Tuning a nanobody against a Psychromonas protein-disulfide isomerase

The surface this nanobody covers on its target, a protein-disulfide isomerase from Psychromonas, is made of several beta strands, a neighbouring helix and a short loop between strands. It offers a mixture of aromatic, aliphatic and acidic side chains.

The target sequence is: MSSELYFIYDSHCPWSYAATPLVVALTEAFPEMELHAWHCANYDGGNSVGFNTIKAVERESDVTFSQEYVRFADSPKNSIISANLLTWVATKQSDKFLPVLEALQHEHFVNGNSLGKKIDFNELAEDLKLSIPNKVFKEELSKDAMFVQSEISDLQAFMGTAAFPALLLVHNDNAVLLNHAQYIGAPESIVADVQKQLQD

The starting nanobody is: EVQLVESGGGLVQAGGSLGLSCSASGLTFLKILMGWYRQAPGKQREFVARILSIRSTKYADTVKGRFTISRDNAKNTVYLQMNSLKPEDTAVYYCSSLDADFEKYWGQGTLVTVSS

Predicted starting complex, target first:
Amino acid sequence: MSSELYFIYDSHCPWSYAATPLVVALTEAFPEMELHAWHCANYDGGNSVGFNTIKAVERESDVTFSQEYVRFADSPKNSIISANLLTWVATKQSDKFLPVLEALQHEHFVNGNSLGKKIDFNELAEDLKLSIPNKVFKEELSKDAMFVQSEISDLQAFMGTAAFPALLLVHNDNAVLLNHAQYIGAPESIVADVQKQLQD
Amino acid sequence: EVQLVESGGGLVQAGGSLGLSCSASGLTFLKILMGWYRQAPGKQREFVARILSIRSTKYADTVKGRFTISRDNAKNTVYLQMNSLKPEDTAVYYCSSLDADFEKYWGQGTLVTVSS
């Protein structure tokens, strides 16, 4: 019997930030469940998050935003290098993926680090003891990150939604699209509901 | 109505190879998961392989390294390439599909017989 969790996210997305505790809770409760985390690279320097989105996430979840981050909510965001990094970690050092994702989100949303340019990652890479290849720091998607975009596009077309974050639970011959919005206010509550799905 | 039609079954000698295909017809434009199961006489149906719509694959331990699942989304077709076949692989092979409403569909099966 096998179970897998697919997580479509962007590390600069406030809703993805609120959904990450759900992924952590699930991987801790179900250590044999395989995580497939796909960064959708939604921010390329042309888009912003907006104050209304941050306010909505604050109302509906327990995550923290610093005033340093909130002050620049309307500034364009660029998650390209983060997408390259997180894809590389997920592929080459998968046991570090969630710690690295959480660290990037903390740097961005709590410490106010833009994480948009190579220099923004210097201290983080050192603190996490990562030997990051130069291809990660290019201002365009790596080959691996581009392949992930094509996989995301196919899944979104088949599900009939391009919304993210998204959580797809696959267990044997069944799959369920988990409604993350139902759980972000109380992340531990997702564990009981997923336990029921895994018993089928 | 969704119909899954398997083809490619037959008789093959141990060590040989065989390719199965499964075509989906009807209103099955949004297929999230496609897979293969098998049932030997007197045994329960067992998982063989599955492929998510995006080419993420999973295999039963008994077939890893010998079987390969693939799909052609434009043709709504899933394939199972079976190599290094053993008599223990003798079974009726069933195609399965899960659509966007998360409804499960099964084919009628195709018999694979592996002689020693």
């Amino acid at each position: 019997m096998s179970s897998e969790l697919y997580f479509i996210y962007d590390s600069h997305c406030p809703w993805s930030y609120a959904a990450t505790p759900l992924v952590v809770a699930l991987t801790e409760a179900f250590p044999e469940m395989e995580l497939h985390a796909w960064h959708c690279a939604n921010y390329d320097g042309g888009n912003s998050v907006g104050f209304n989105t941050i306010k909505a996430v604050e109302r509906e979840s327990d995550v923290t935003f610093s005033q340093e981050y909130v002050r620049f909510a309307d500034s364009p965001k660029n998650s390209i290098i983060s997408a390259n990094l997180l894809t590389w970690v997920a592929t080459k050092q998968s046991d570090k993926f969630l710690p690295v994702l959480e660290a990037l989100q903390h740097e961005h949303f709590v410490n106010g680090n833009s994480l948009g340019k190579k220099i923004d990652f210097n201290e983080l890479a050192e603190d996490l003891k990562l030997s990051i290849p130069n291809k990660v720091f290019k201002e365009e998607l790596s080959k691996d990150a581009m392949f992930v975009q094509s996989e995301i596009s196919d899944l979104q077309a088949f599900m009939g939604t391009a919304a993210f974050p998204a959580l797809l639970l696959v267990h044997n011959d069944n799959a369920v699209l988990l409604n993350h919005a139902q759980y972000i206010g109380a992340p531990e509550s997702i564990v009981a509901d997923v336990q029921k799905q895994l018993q089928d | 109505e969704v119909q899954l039609v398997e083809s490619g079954g037959g008789l093959v000698q141990a060590g040989g190879s065989l390719g199965l295909s499964c075509s989906a017809s009807g209103l099955t434009f949004l297929k999230i998961l496609m897979g293969w199961y098998r049932q030997a006489p007197g045994k329960q149906r067992e998982f063989v392989a599955r492929i998510l719509s995006i080419r993420s694959t999973k295999y039963a331990d008994t077939v890893k390294g010998r079987f390969t699942i693939s799909r052609d989304n434009a043709k709504n077709t899933v394939y199972l390439q079976m190599n290094s076949l053993k008599p223990e692989d003798t079974a009726v092979y069933y195609c399965s599909s899960l659509d966007a409403d998360f409804e499960k569909y099964w084919g009628q099966g195709t018999l694979v017989t592996v002689s020693s």

All structures here come from modelling, and every effect on binding is a prediction drawn from those models rather than a measurement. Residues are numbered sequentially along each chain, not by an antibody scheme, and belong to the nanobody unless marked as the target's.

At the start, L30 in CDR1 lies against F158 of the target helix. In CDR2, L52 and S56 meet target Y6, while R50 and K58 form salt bridges with target E4 and E34. In CDR3, F102 covers the target strand from A175 to L177, and K104 reaches D173 in the target loop.

The first design swaps L to N at position 33, in CDR1, and is expected to be a weaker binder than the start. L33 rests against target D173, whereas the variant has no reliable pose. Asparagine is similar in size but polar, so the loss of nonpolar packing may be the cause.

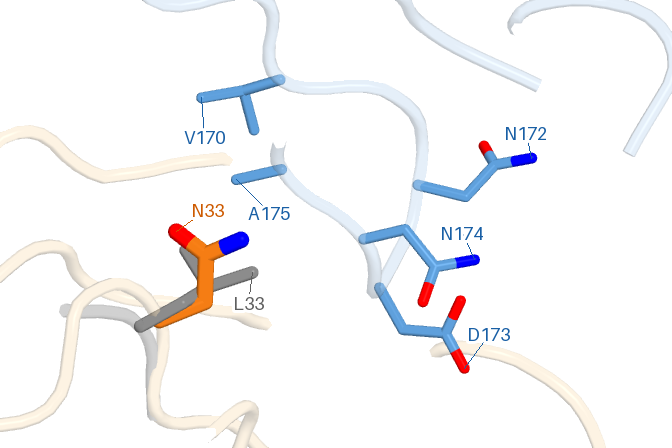
L to N at position 33 is laid onto the earlier pose near target D173 and N174, with the old side chain gray, the new one orange and target residues blue. These views use one predicted model apiece and draw its polar contacts as dashes; the text goes by what most predictions agree on, which may be fewer bonds.

Pairing S to M at position 53 with S to N at position 56, both in CDR2, also gives a weaker predicted binder. S53 only grazes target D154 and F158, and S56 hydrogen-bonds to target Y6. The new complex is too uncertain to read. Methionine might crowd the helix, but this design cannot separate the swaps.

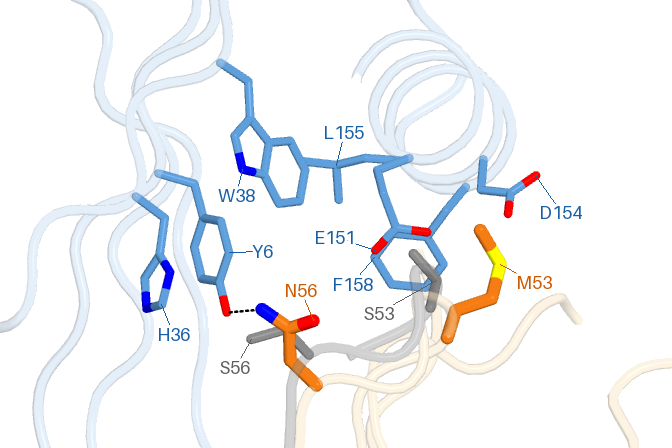
S to M at position 53 and S to N at position 56 appear with target Y6, D154 and F158.

With K to L at position 104, in CDR3, the expectation is a weaker binder. K104 lies along target D173 and hydrogen-bonds to its backbone. The variant cannot be placed with confidence, but a leucine side chain can neither donate that bond nor complement the nearby negative charge.

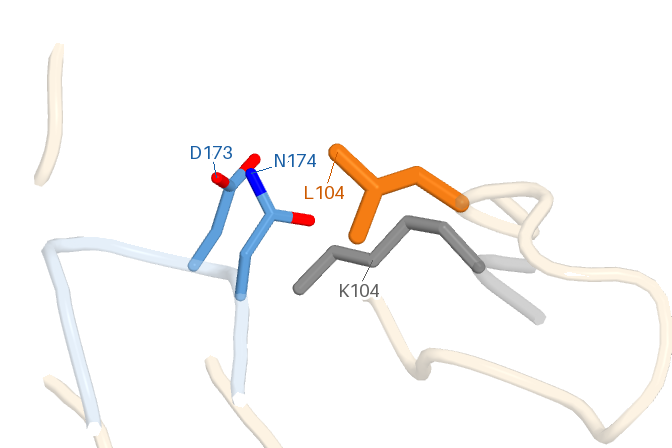
K to L at position 104 is laid onto the earlier pose beside target D173 and N174.

Swapping L to M at position 52, in CDR2, is expected to weaken binding. L52 sits against target Y6 and L168, and no dependable pose emerges for methionine. Both are hydrophobic, which suggests that leucine's compact, branched shape matters.

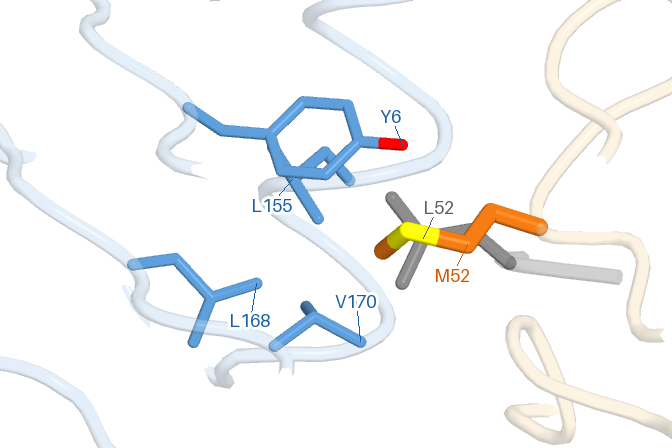
L to M at position 52 is shown among target Y6, L155, L168 and V170.

A design with L to P at position 30 is predicted to be a weaker binder. L30 leans on target F158, while the variant's placement is unresolved. Proline has less reach and restricts the backbone, either of which could disturb this contact.

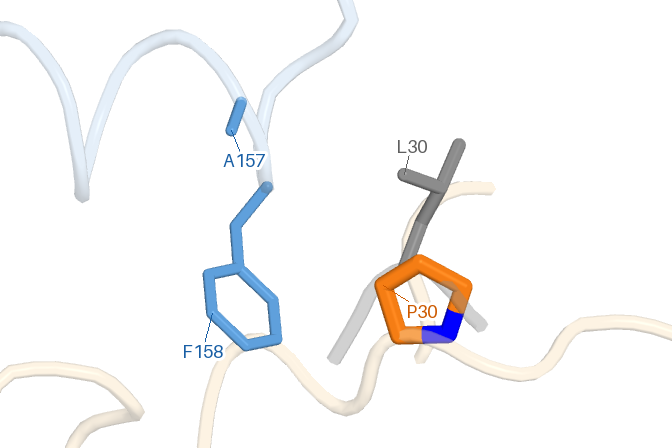
L to P at position 30 is shown beside target A157 and F158.

At the same site, L to D at position 30 likewise yields a weaker expected binder, so the start remains the running best. Again there is no trustworthy pose. A carboxylate is a poor partner for the face of target F158, and both swaps here fit a preference for a sizeable nonpolar side chain.

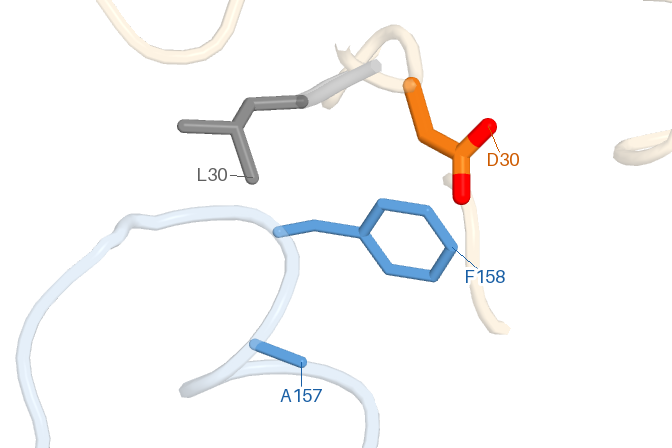
L to D at position 30 appears next to target A157 and F158.

The next design combines K to I at position 31 and I to L at position 32, in CDR1, with S to G at position 53. It is expected to be a stronger binder and becomes the running best. I32 only skims target F158 and M159, but L32 settles against F158, while positions 31 and 53 stay marginal. I54 also gains contact with that ring, framework F47 meets target N172, and R50 meets target D173. R55 stops packing against target F147, and K104 against target D173. Fuller burial of the helix's phenylalanine is a plausible explanation, though no single swap can take the credit.

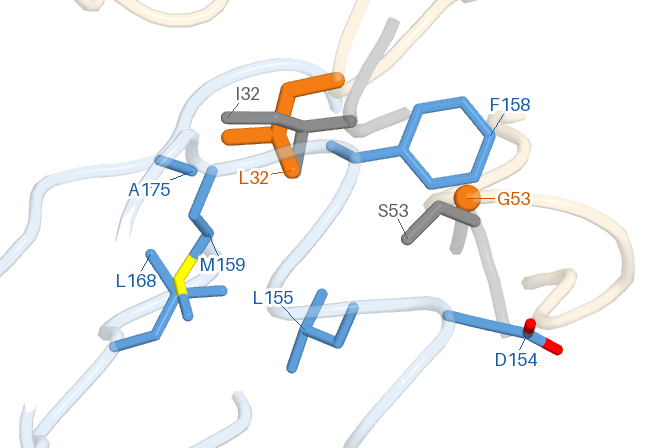
I to L at position 32 and S to G at position 53 are shown with target D154, F158 and M159.

Changing L to Q at position 98, in CDR3, makes a stronger predicted binder and is carried forward. Glutamine keeps leucine's contact with target A175 and adds hydrogen bonds to that residue's backbone and to target N174. The amide probably helps by satisfying polar groups that leucine can only cover.

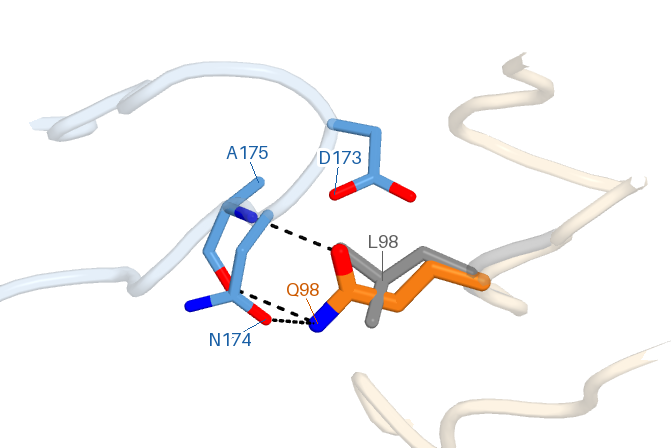
L to Q at position 98 is shown against target D173, N174 and A175.

After L to V at position 33, predicted binding is about unchanged, and the running best keeps leucine. Valine still rests on target D173. R50 gains a hydrogen bond to the backbone of target N172, Q98 loses its bond to target N174, and K104 shifts its bond from the target's D173 backbone to N174. Taken with the asparagine result, this suggests that nonpolar character matters more here than exact size.

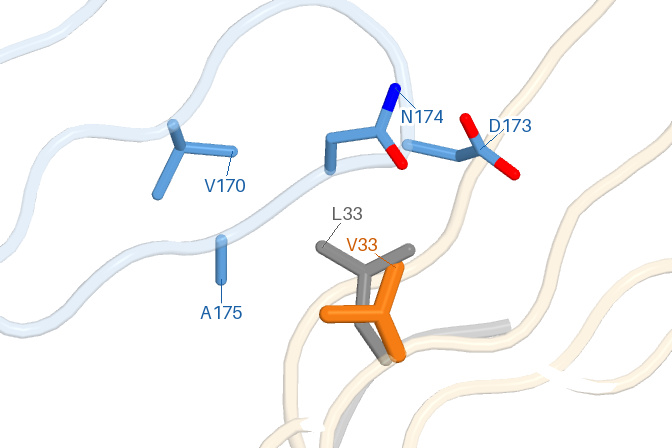
L to V at position 33 appears with target V170, D173 and N174.

A swap of R to S at position 50 is expected to produce a much weaker binder. Arginine forms a salt bridge with target E4 and lies across target N172 and D173, whereas serine offers only a hydrogen bond to the N172 backbone. F47 also loses target D173, and S56 its bond to target Y6. Both charge and length seem to count, letting arginine span strand and loop.

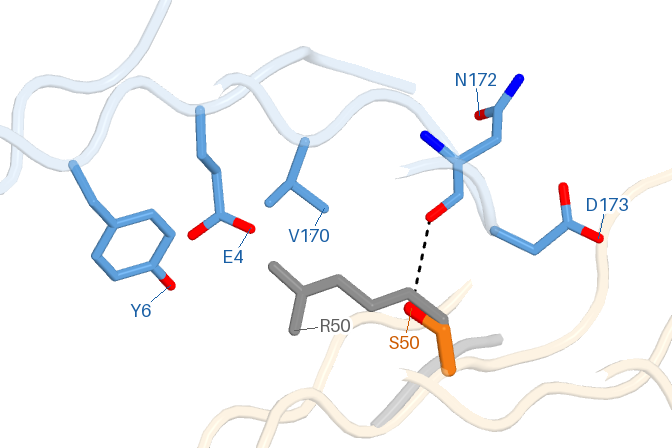
R to S at position 50 is shown with target E4, Y6, N172 and D173.

With I to V at position 54, in CDR2, the design is expected to be a comparable binder, and isoleucine stays. The shorter valine gives up target D154 but holds target F158, so the aromatic contact is probably the more useful one.

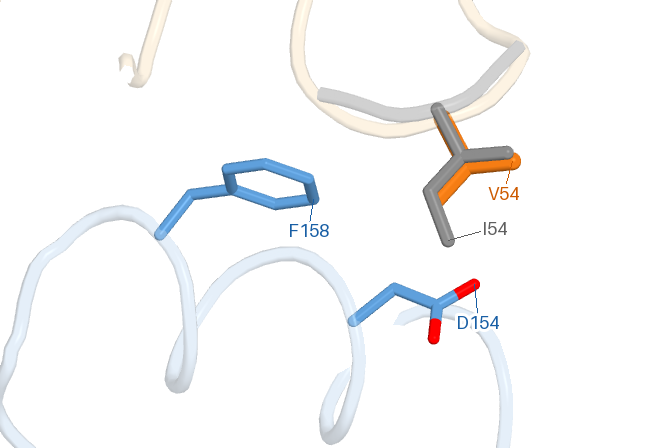
I to V at position 54 is shown beside target D154 and F158.

Made alone, S to N at position 56 gives a stronger predicted binder and joins the running best. Both side chains hydrogen-bond to target Y6, so the contacts do not explain the gain. The result casts suspicion on M53 in the earlier pairing, although the surrounding sequence has since changed.

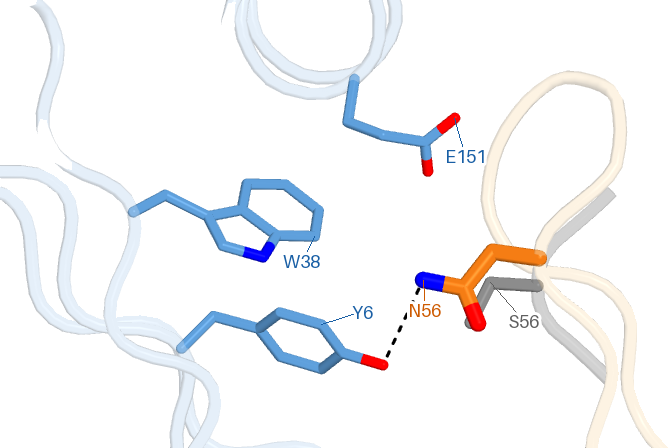
S to N at position 56 appears near target Y6, W38 and E151.

Combining L to Y at position 52 with I to T at position 54 is expected to make a far weaker binder. L52 nestles among target Y6, L155 and L168, and I54 lies against target D154 and F158. The variant finds no convincing pose. Tyrosine may be too bulky and threonine too polar, but their shares of the loss are unknown.

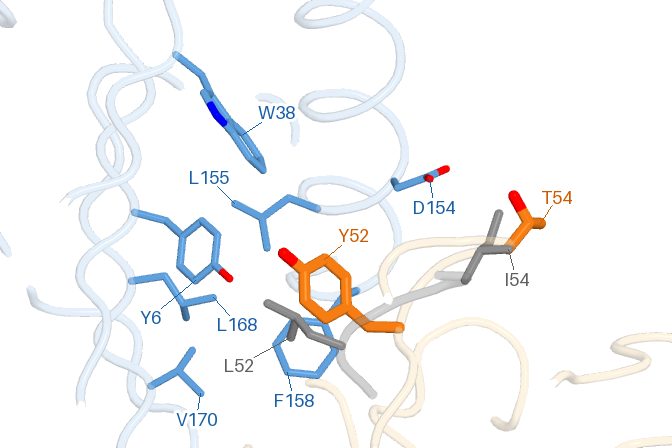
L to Y at position 52 and I to T at position 54 are shown with target Y6, L155, F158 and L168.

For N to V at position 56, the prediction is a weaker binder. Valine touches target Y6 but cannot hydrogen-bond to it. R50 also rearranges, losing its bond to target Y6 and its packing against target D173 while bonding to target S2 and the backbone of target N172. Leaving the tyrosine without these polar partners may be the cost in this setting.

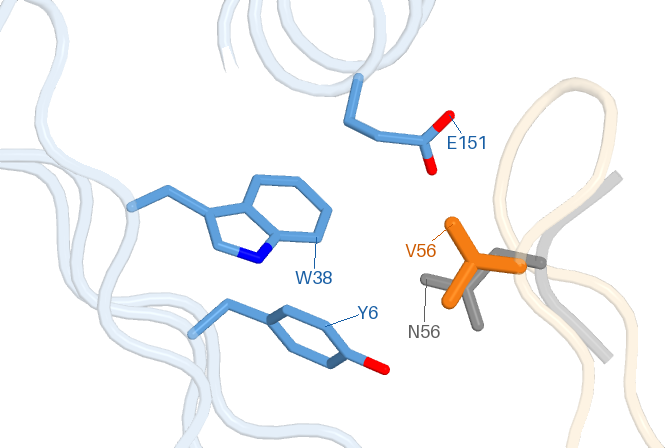
N to V at position 56 is shown near target Y6, W38 and E151.

In CDR3, S to N at position 96 together with A to L at position 100 leaves a much weaker expected binder. S96 hydrogen-bonds to target D173, which N96 hardly contacts. L100 adds target F158 to alanine's contact with target M159. Other packing appears, but F47 loses target N172 and D173, and R50 loses target V170. A disturbed hold on the loop may outweigh the added helix contact, though either swap could be responsible.

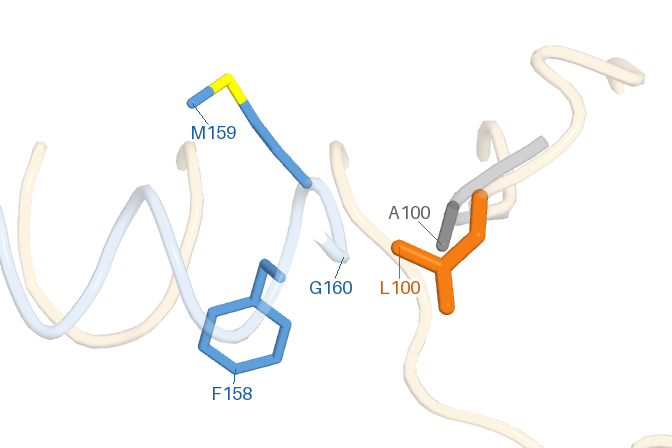
A to L at position 100 is shown by target F158, M159 and G160.

A design carrying A to S at position 100 and D to R at position 101 is expected to be a stronger binder, and both swaps are kept. Serine touches target M159 as alanine does, position 101 has no lasting target contact before or after, and I54 loses target D154. These contacts do not account for the gain. Replacing a negative charge with a positive one might favor this acidic surface from a distance.

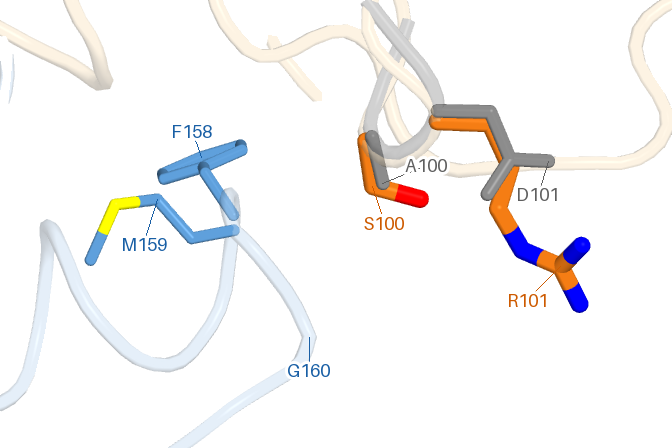
A to S at position 100 and D to R at position 101 appear with target F158, M159 and G160.

Swapping R to G at position 55, in CDR2, along with N to M at position 56 gives a stronger predicted binder and a new running best. Glycine gives up arginine's salt bridges to target E151 and D154, and methionine only brushes target Y6 where asparagine forms a hydrogen bond. L52 loses target L155 and L168, and S100 loses target M159. In return, L30 reaches target A157, L33 meets target N174, and R50 bonds to the backbone of target V170. The local losses do not explain an improvement. Glycine may let CDR2 resettle enough to offset them, but neither swap is tested alone.

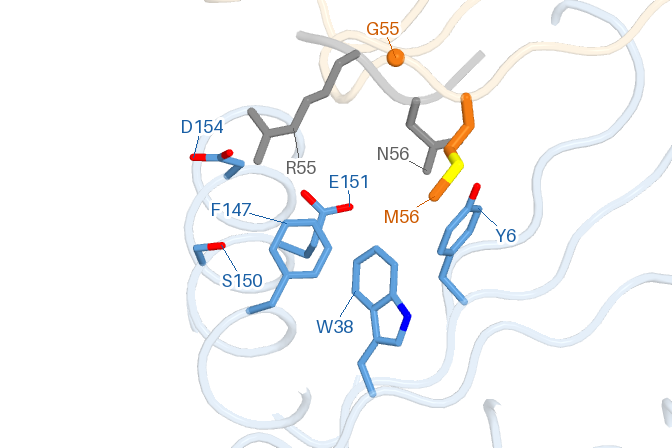
R to G at position 55 and N to M at position 56 are shown with target Y6, W38, E151 and D154.

This design is the overall best, and it is expected to be a far stronger binder than the start, with a confidently modelled interface. It carries I31, L32, G53, G55, M56, Q98, S100 and R101.

Its sequence is: EVQLVESGGGLVQAGGSLGLSCSASGLTFLILLMGWYRQAPGKQREFVARILGIGMTKYADTVKGRFTISRDNAKNTVYLQMNSLKPEDTAVYYCSSQDSRFEKYWGQGTLVTVSS

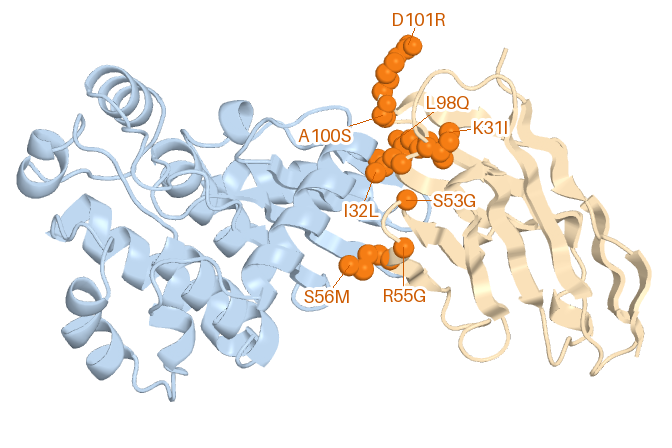
The whole final complex shows the target in pale blue and the nanobody in pale orange, with side chains that differ from the start as orange spheres.

Against this target, the predictions favor nonpolar cover for the helix and strands. Aliphatic side chains at positions 30, 32 and 54 surround target F158, leucine at 52 meets target Y6 and V170, and F102, never varied, spans target M159, L168 and A175 to L177. For the acidic and polar parts, they favor arginine at 50 against target E4, serine at 96 and lysine at 104 bonding to target D173, and glutamine at 98 bonding to the backbone of target A175. Leucine or valine at 33 flanks the target loop, as does the untested F47, while K58, also untested, pairs with target E34.

The predictions disfavor proline or aspartate at 30, asparagine at 33, replacing leucine at 52, and removing the long, positive side chains at 50 and 104. Position 56 seems to depend on its neighbours: asparagine is preferred to serine or valine alongside R55, yet methionine with G55 fares better still. The combination of N96 and L100 is also best avoided, despite the extra nonpolar contact it brings.